A tryptophan on a strand, with a lysine and an arginine close by, marks this site on a putative PadR family transcriptional regulator from Actinomycetes. The site also takes in a proline-bearing loop and helices studded with tyrosines and glycines. The binder is a three-helix minibinder of 63 residues.

Target sequence: MADQTWPGDWLRGPLVLAVMRILLDGPTYGYAIGTRLEEAGLGSIKGGTLYPLLSRLDASGLVVTQWEQGEGGPGRKYFELTPEGRADFAARSAQWCEFARLTTTFIGEAGS

Starting binder: SIMELIDEWAQQRVAYEQAGNKKGIEFVDDMLDDAIKERSEEEKKEIKAEFKRRIAELRAAAQ

In silico complex, binder last:
């Protein structure tokens, strides 16, 4: 399950929520978010998919970015949820989970 | 701007190179490819050339 490929249109809705869920655990880097999504079974999500999503969250005020300068080496950008981002996640994840529960129940009636 | 992103992404790429992290390198390269995908082929070449120059500079500074 950890290394699944899902139809792209299934991920369109919940992917932003999954990214924010990962950021609830603390600030982190885009590549690490991709790794966490794959470990969660959501498939291999490429940088070209994740970066525009993170950029939109930043532009919306739900995430902030900060530059971490490496000691004597290259720096990295990390992402962190804002208080507004935490509130948005709480509201939208609850709504998504209810939608997913209802949808799964209804669709599953044909198979059970 | 794309030139600021190139600098940030070149730094990330070099960090992944130093760590031996091939998947991290691919992640960065995919970010660049997506960001420039709708530009002309001439612009893509110029941006990729600048990206490579920044990487080379960062590699040299790490020596």
């Amino acid at each position: 399950m950890a290394d699944q490929t899902w139809p792209g249109d299934w991920l369109r809705g919940p992917l932003v929520l999954a990214v924010m869920r990962i950021l609830l655990d603390g600030p982190t880097y885009g590549y690490a978010i991709g790794t966490r999504l794959e470990e969660a079974g959501l498939g291999s999500i490429k940088g070209g998919t994740l970066y525009p999503l993170l950029s939109r969250l930043d532009a919306s005020g739900l995430v902030v970015t900060q530059w971490e300068q490496g000691e004597g080496g290259p720096g990295r950008k990390y992402f962190e949820l804002t208080p507004e981002g935490r509130a948005d996640f709480a509201a939208r994840s609850a709504q998504w989970c209810e939608f997913a529960r209802l949808t799964t129940t209804f669709i599953g009636e044909a198979g059970s | 701007s794309i030139m600021e992103l190139i600098d940030e992404w070149a730094q990330q790429r070099v960090a992944y190179e130093q760590a031996g992290n091939k998947k991290g390198i691919e992640f960065v390269d995919d970010m660049l490819d997506d960001a420039i995908k709708e530009r002309s082929e001439e612009e893509k070449k110029e941006i990729k050339a600048e990206f490579k120059r920044r990487i080379a500079e960062l590699r040299a500074a790490a020596q």

All structures and binding effects here come from computation, not measurement. Each step makes one or more swaps in the parent, the best binder so far.

Q: What do Leu5→His, Glu8→Lys and Gln12→Met do in the binder's first helix?

A: They are predicted to weaken binding greatly, so the parent stays. Its Leu5 rests against target Tyr51, and its Glu8 lies on target Trp67 while forming a salt bridge with Lys77. A lysine at position 8 may repel Lys77, but the variant cannot be placed reliably and no single swap is isolated.

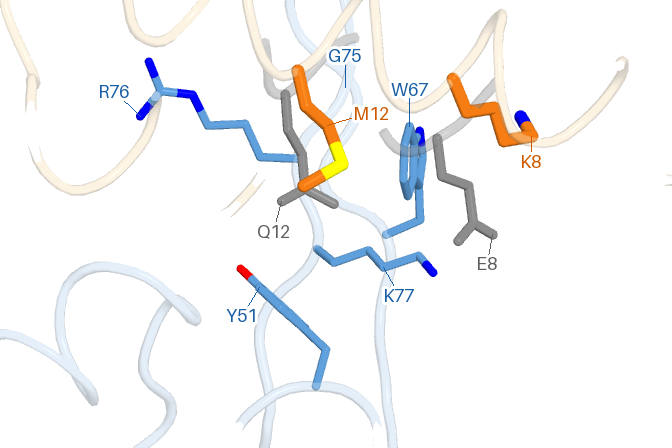
Glu8→Lys and Gln12→Met near target Trp67, Gly75 and Lys77, with old side chains gray, new ones orange and target residues blue. Each close-up shows one of several predicted models, with close polar atoms joined by dashes; the text goes by what most predictions agree on, which may be fewer bonds.

Q: How do Trp9→Asn and Gln11→Leu fare in the same helix?

A: The pair comes out far behind in the prediction and is dropped. In the parent, Trp9 meets target Tyr51, while Gln11 touches target Trp67 and Pro74 and hydrogen-bonds to the Gly75 backbone. The new contacts are uncertain, but asparagine lacks a broad ring and leucine's side chain cannot make that bond.

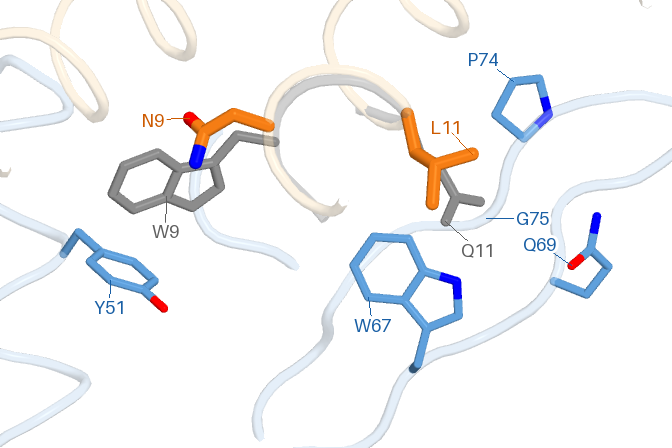
Gln11→Leu and Trp9→Asn with target Tyr51, Trp67, Pro74 and Gly75.

Q: What about Glu8→Tyr alone?

A: It is a large predicted loss, and Glu8 stays. Although a ring might seem to suit target Trp67, no dependable binding arrangement emerges. The likely cost is the negative charge that pairs with target Lys77.

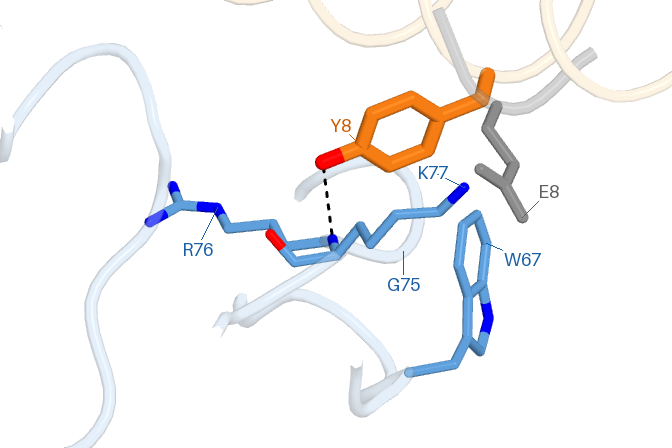
Glu8→Tyr beside target Trp67 and Lys77.

Q: What follows from Glu8→Val with Gln18→Glu, farther along the first helix?

A: This variant is predicted to bind far more weakly and is set aside. Its placement is unresolved. The parent's Gln18 only grazes target Pro74, so suspicion falls mainly on valine's inability to form the Lys77 salt bridge, though either swap may contribute.

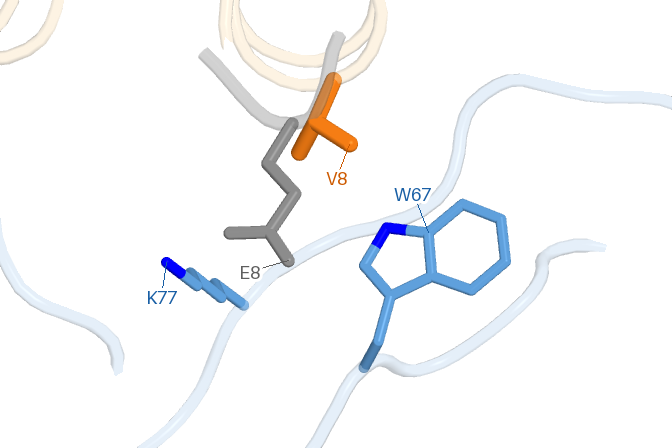
Glu8→Val beside target Trp67 and Lys77.

Q: How does the binder respond to Asp34→Ser in the second helix and Leu58→Val in the third?

A: It is predicted to bind more tightly and becomes the parent. Ser34 keeps the aspartate's contact with target Gly48, and Val58 reaches target Pro74, whereas the leucine has no consistent partner. Binder Gln12 and Ala15 gain contact with target Trp67 and Arg76, respectively, while Leu5 eases away from Tyr51. A small neutral residue may fit better against glycine, but the gain belongs to the pair.

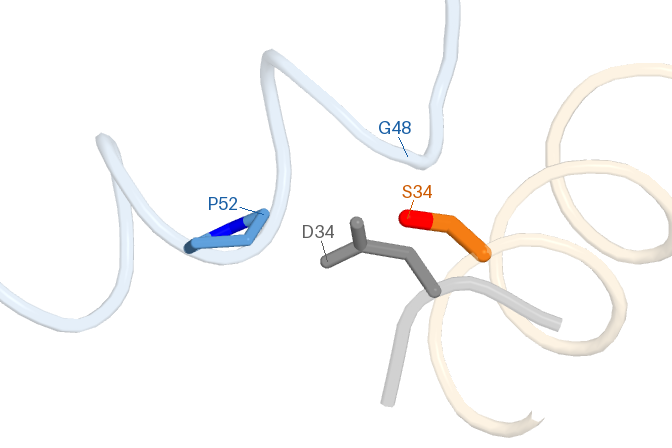
Asp34→Ser with target Gly48 and Pro52.

Q: What happens with Leu5→Phe, Glu8→Arg and Val58→Ala?

A: The set is predicted to be strongly deleterious and is discarded. With no trustworthy complex, the reasons are tentative: arginine puts a positive charge near target Lys77, alanine may fall short of Pro74, and phenylalanine adds bulk near Tyr51.

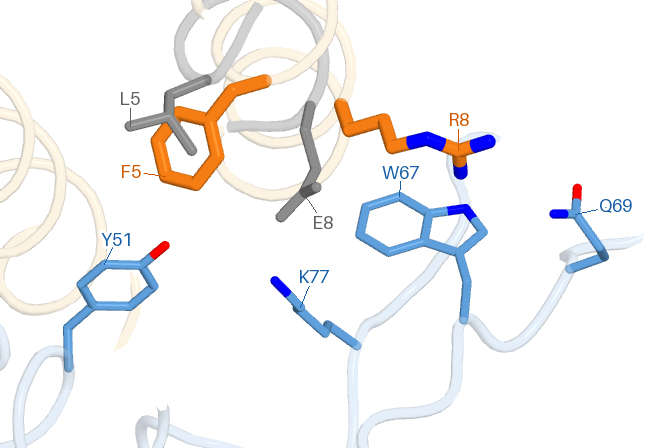
Glu8→Arg and Leu5→Phe with target Tyr51, Trp67 and Lys77.

Q: And Tyr16→His in the first helix, with Gly24→Asn and Phe27→Leu in the second?

A: A large predicted loss leaves the parent in place. Its Tyr16 contacts target Tyr31 and Arg76, its Gly24 skims Tyr31, and its Phe27 nestles among Gly30, Tyr31, Gly47 and Leu50. Shrinking both aromatics while enlarging the glycine plausibly spoils this fit, though the variant's position is unclear.

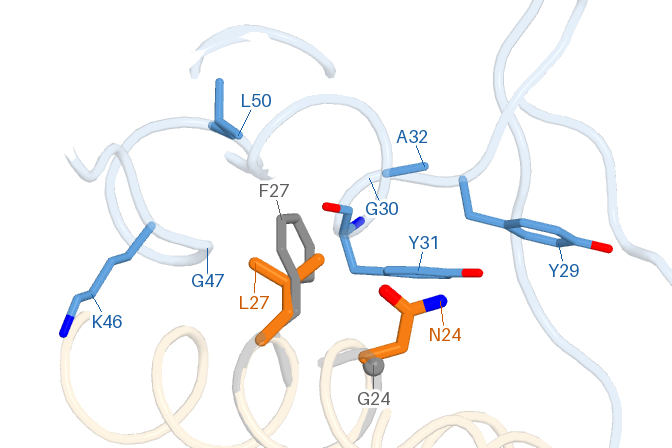
Phe27→Leu and Gly24→Asn, laid onto the parent's pose, with target Gly30, Tyr31, Gly47 and Leu50.

Q: What does Gln12→Glu do in the first helix?

A: It is predicted to strengthen binding and is carried forward. Gln12 touches target Trp67, Arg76 and Lys77 and hydrogen-bonds to the Lys77 backbone; Glu12 keeps only Arg76. Elsewhere, binder Leu5 regains target Tyr51, Tyr16 adds Tyr29, and Ala15 loses Arg76. An acid probably suits this positively charged patch, even though no salt bridge appears for it.

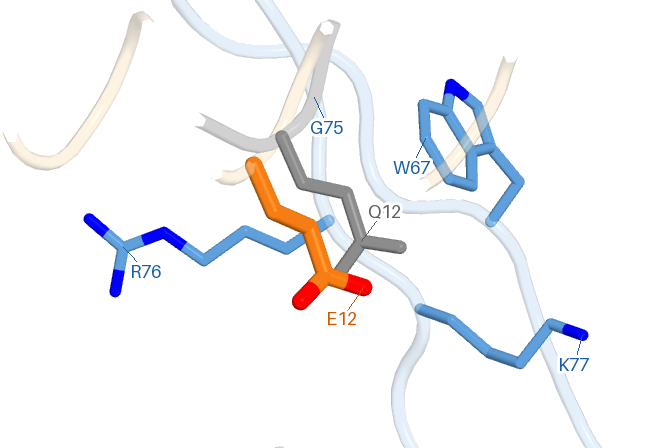
Gln12→Glu with target Trp67, Arg76 and Lys77.

Q: Where does Glu8→Leu leave the design?

A: Far behind in the prediction, so the glutamate remains. Leucine still lies against target Trp67, but the salt bridge to Lys77 is gone. This suggests that hydrophobic contact cannot replace the charge pair, in keeping with the earlier swaps here.

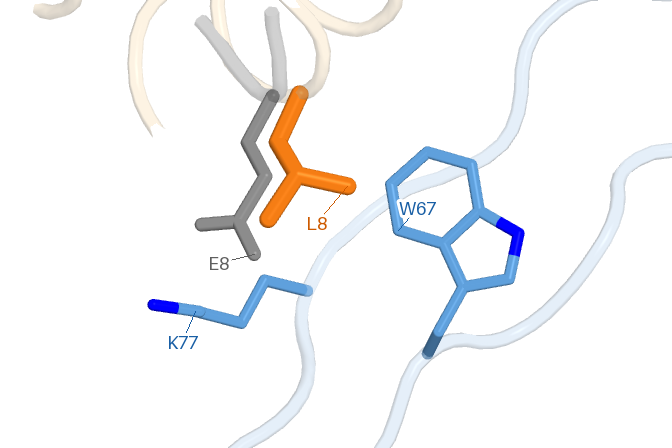
Glu8→Leu beside target Trp67 and Lys77.

Q: What comes of Met3→Gln, Ala15→His and Gln18→Leu, all in the first helix?

A: They bring a predicted gain, and all three enter the parent. Where Ala15 simply touches target Pro74, His15 hydrogen-bonds to its backbone and to target Arg76, and also leans on that arginine. Leu18 retains the Pro74 contact with a greasier side chain, while position 3 stays off the interface. Histidine's new bonds are an appealing explanation, but it is not tested alone.

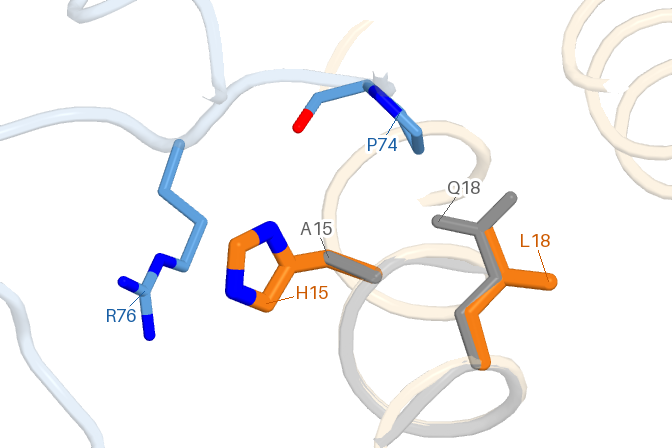
Ala15→His and Gln18→Leu with target Pro74 and Arg76.

Q: What is the effect of Phe27→Ser?

A: The binder is predicted to bind much more weakly, and Phe27 is kept. The ring spans target Gly30, Tyr31, Lys46, Gly47 and Leu50, whereas serine reaches only Tyr31. Binder Leu5, Lys23 and Asp30 also lose contacts, though Glu8 and Glu12 gain some. Glycines leave the target's backbone exposed, and a large flat ring probably covers it as serine cannot.

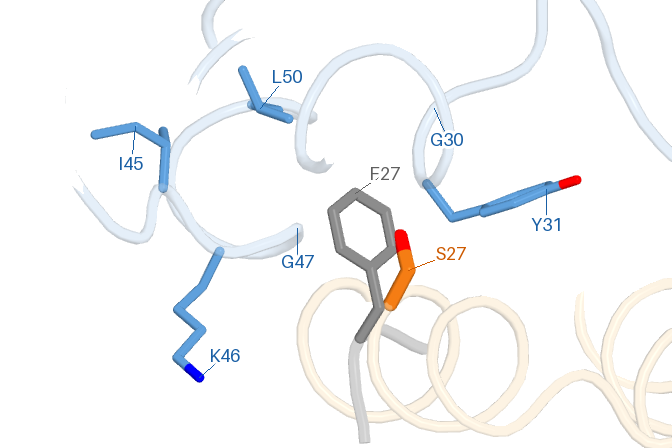
Phe27→Ser with target Gly30, Tyr31, Lys46, Gly47 and Leu50.

Q: How do Glu8→Leu, Val14→Lys and Tyr16→Arg behave together?

A: They are predicted to weaken binding sharply and are not kept. The parent's Val14 meets target Pro74, and its Tyr16 meets Tyr29, Tyr31 and Arg76; the variant finds no convincing fit. Leu8 is already costly alone, and added positive charges near target Arg76 may compound the loss.

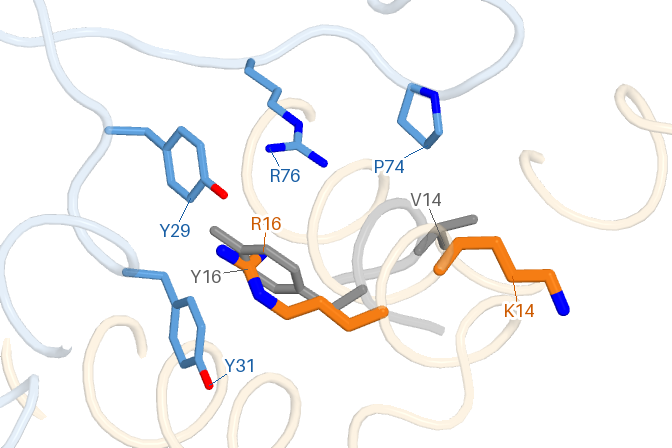
Tyr16→Arg and Val14→Lys with target Tyr29, Tyr31, Pro74 and Arg76.

Q: What about Lys23→Val and Ser34→Gln in the second helix?

A: The pair comes out behind in the prediction, and the parent stands. Val23 still touches target Tyr31 and Gln34 still touches Gly48, but the hydrogen bond that Ser34 now makes to the Gly48 backbone disappears. That may explain the loss, despite extra contacts from binder Glu8 and Glu12, although valine's poorer fit to helices could also matter.

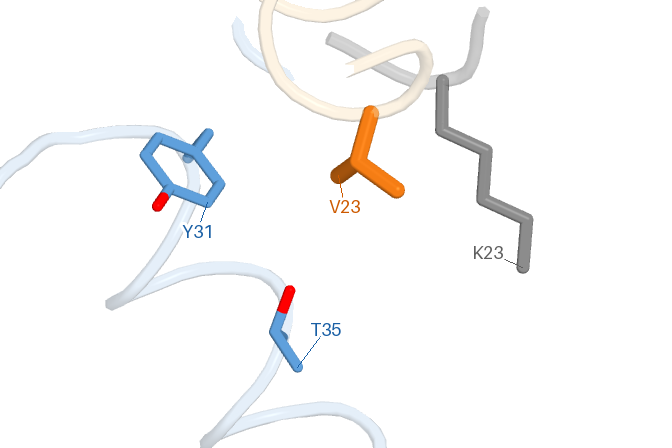
Lys23→Val with target Tyr31 and Thr35.

Q: How does Asp30→Glu fare in the same helix?

A: It is predicted to be deleterious, so Asp30 stays. The longer acid keeps contact with target Lys46 and adds Gly47, moving its backbone hydrogen bond from Gly48 to Gly47. Binder Ala35 also reaches target Tyr51. These contacts do not clearly explain the loss; the shorter side chain may offer better geometry.

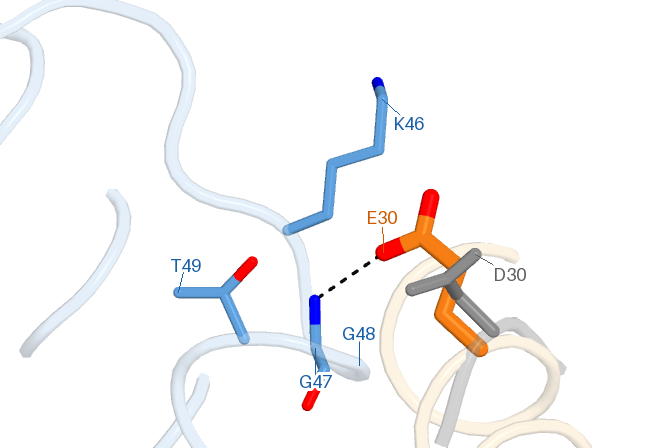
Asp30→Glu with target Lys46, Gly47 and Gly48.

Q: What does Gly24→Met do?

A: It gives a large predicted loss and is dropped. Gly24 sits just within reach of target Tyr31, and the variant has no reliable placement. There is probably too little room for a long side chain.

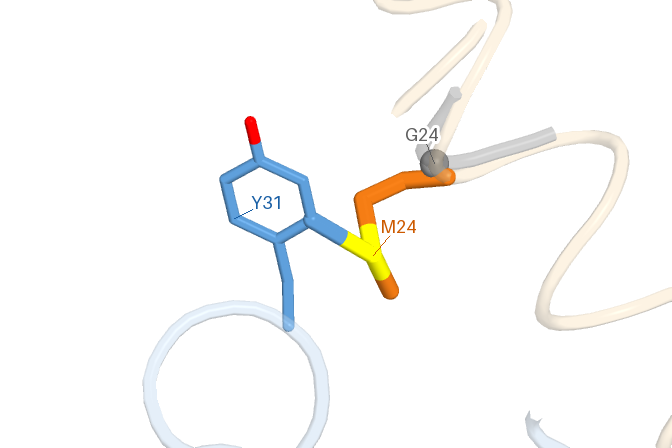
Gly24→Met beside target Tyr31.

Q: What results from Val14→Ile, Phe27→Val and Asp30→Asn?

A: The variant falls far behind in the prediction, leaving the parent unchanged. How it would sit is uncertain. Removing the ring beside target Tyr31 is a likely cause, though extra bulk by Pro74 or the lost charge near Lys46 may contribute.

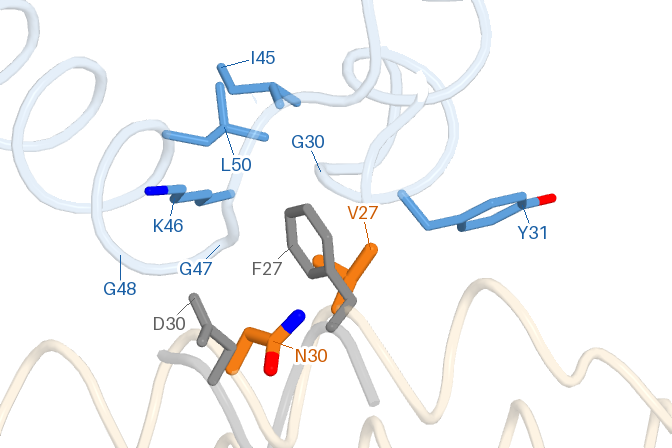
Phe27→Val and Asp30→Asn with target Tyr31, Lys46, Gly48 and Leu50.

Q: And Tyr16→Trp with Phe27→Ala?

A: These are predicted to weaken binding greatly, and neither is kept. Trp16 preserves the tyrosine's contacts with target Tyr29, Tyr31 and Arg76, but Ala27, like serine, reaches only Tyr31. Binder Asp30 loses its bond to Gly48, and Leu5 leaves Tyr51. A larger ring at 16 apparently cannot make up for a missing one at 27.

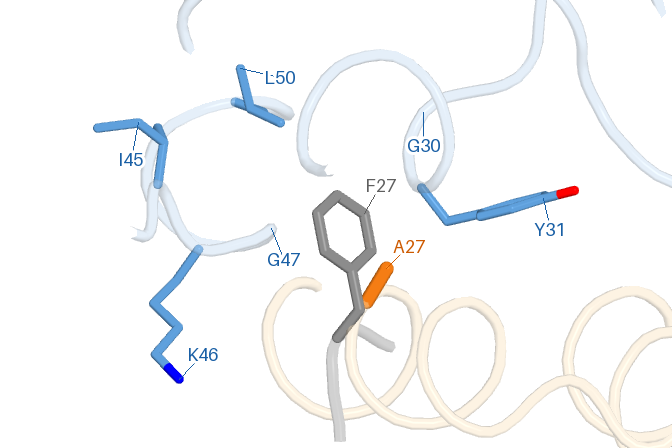
Phe27→Ala with target Gly30, Tyr31, Gly47 and Leu50.

The best design is the one from the tenth step, which carries Met3→Gln, Gln12→Glu, Ala15→His, Gln18→Leu, Asp34→Ser and Leu58→Val. It is predicted to bind far more tightly than the start, with a confidently modelled interface.

Final binder: SIQELIDEWAQERVHYELAGNKKGIEFVDDMLDSAIKERSEEEKKEIKAEFKRRIAEVRAAAQ

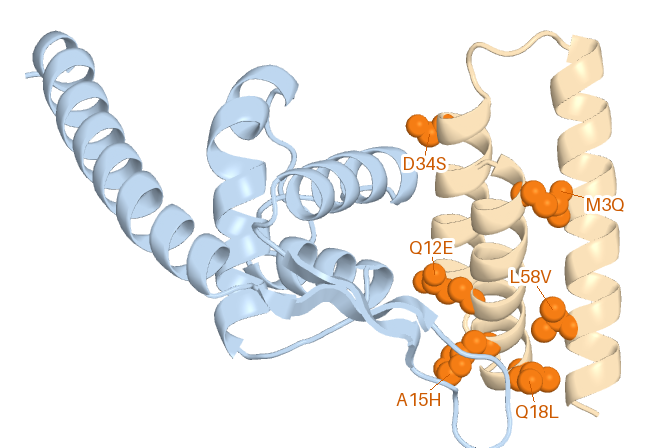
The final complex, with the target pale blue, the binder pale orange and side chains that differ from the start as orange spheres.

Against this target, the predictions most clearly favor two binder anchors: a glutamate at 8 that lies on Trp67 and pairs with Lys77, and a phenylalanine at 27 that covers the patch around Tyr31, Gly47 and Leu50. Single swaps also support glutamate at 12 beside Arg76, glycine at 24 next to Tyr31, and the shorter acid, aspartate, at 30 by Gly48.

Evidence from grouped swaps is softer. It favors hydrogen-bonding side chains at binder Gln11, His15 and Ser34, aromatics at Trp9 and Tyr16 against the target's tyrosines, and hydrophobic Val14, Leu18 and Val58 around target Pro74. The predictions argue against a neutral or positive residue at 8, a smaller one at 27 and bulk at 24, and, less certainly, against new positive charges facing the target's Arg76.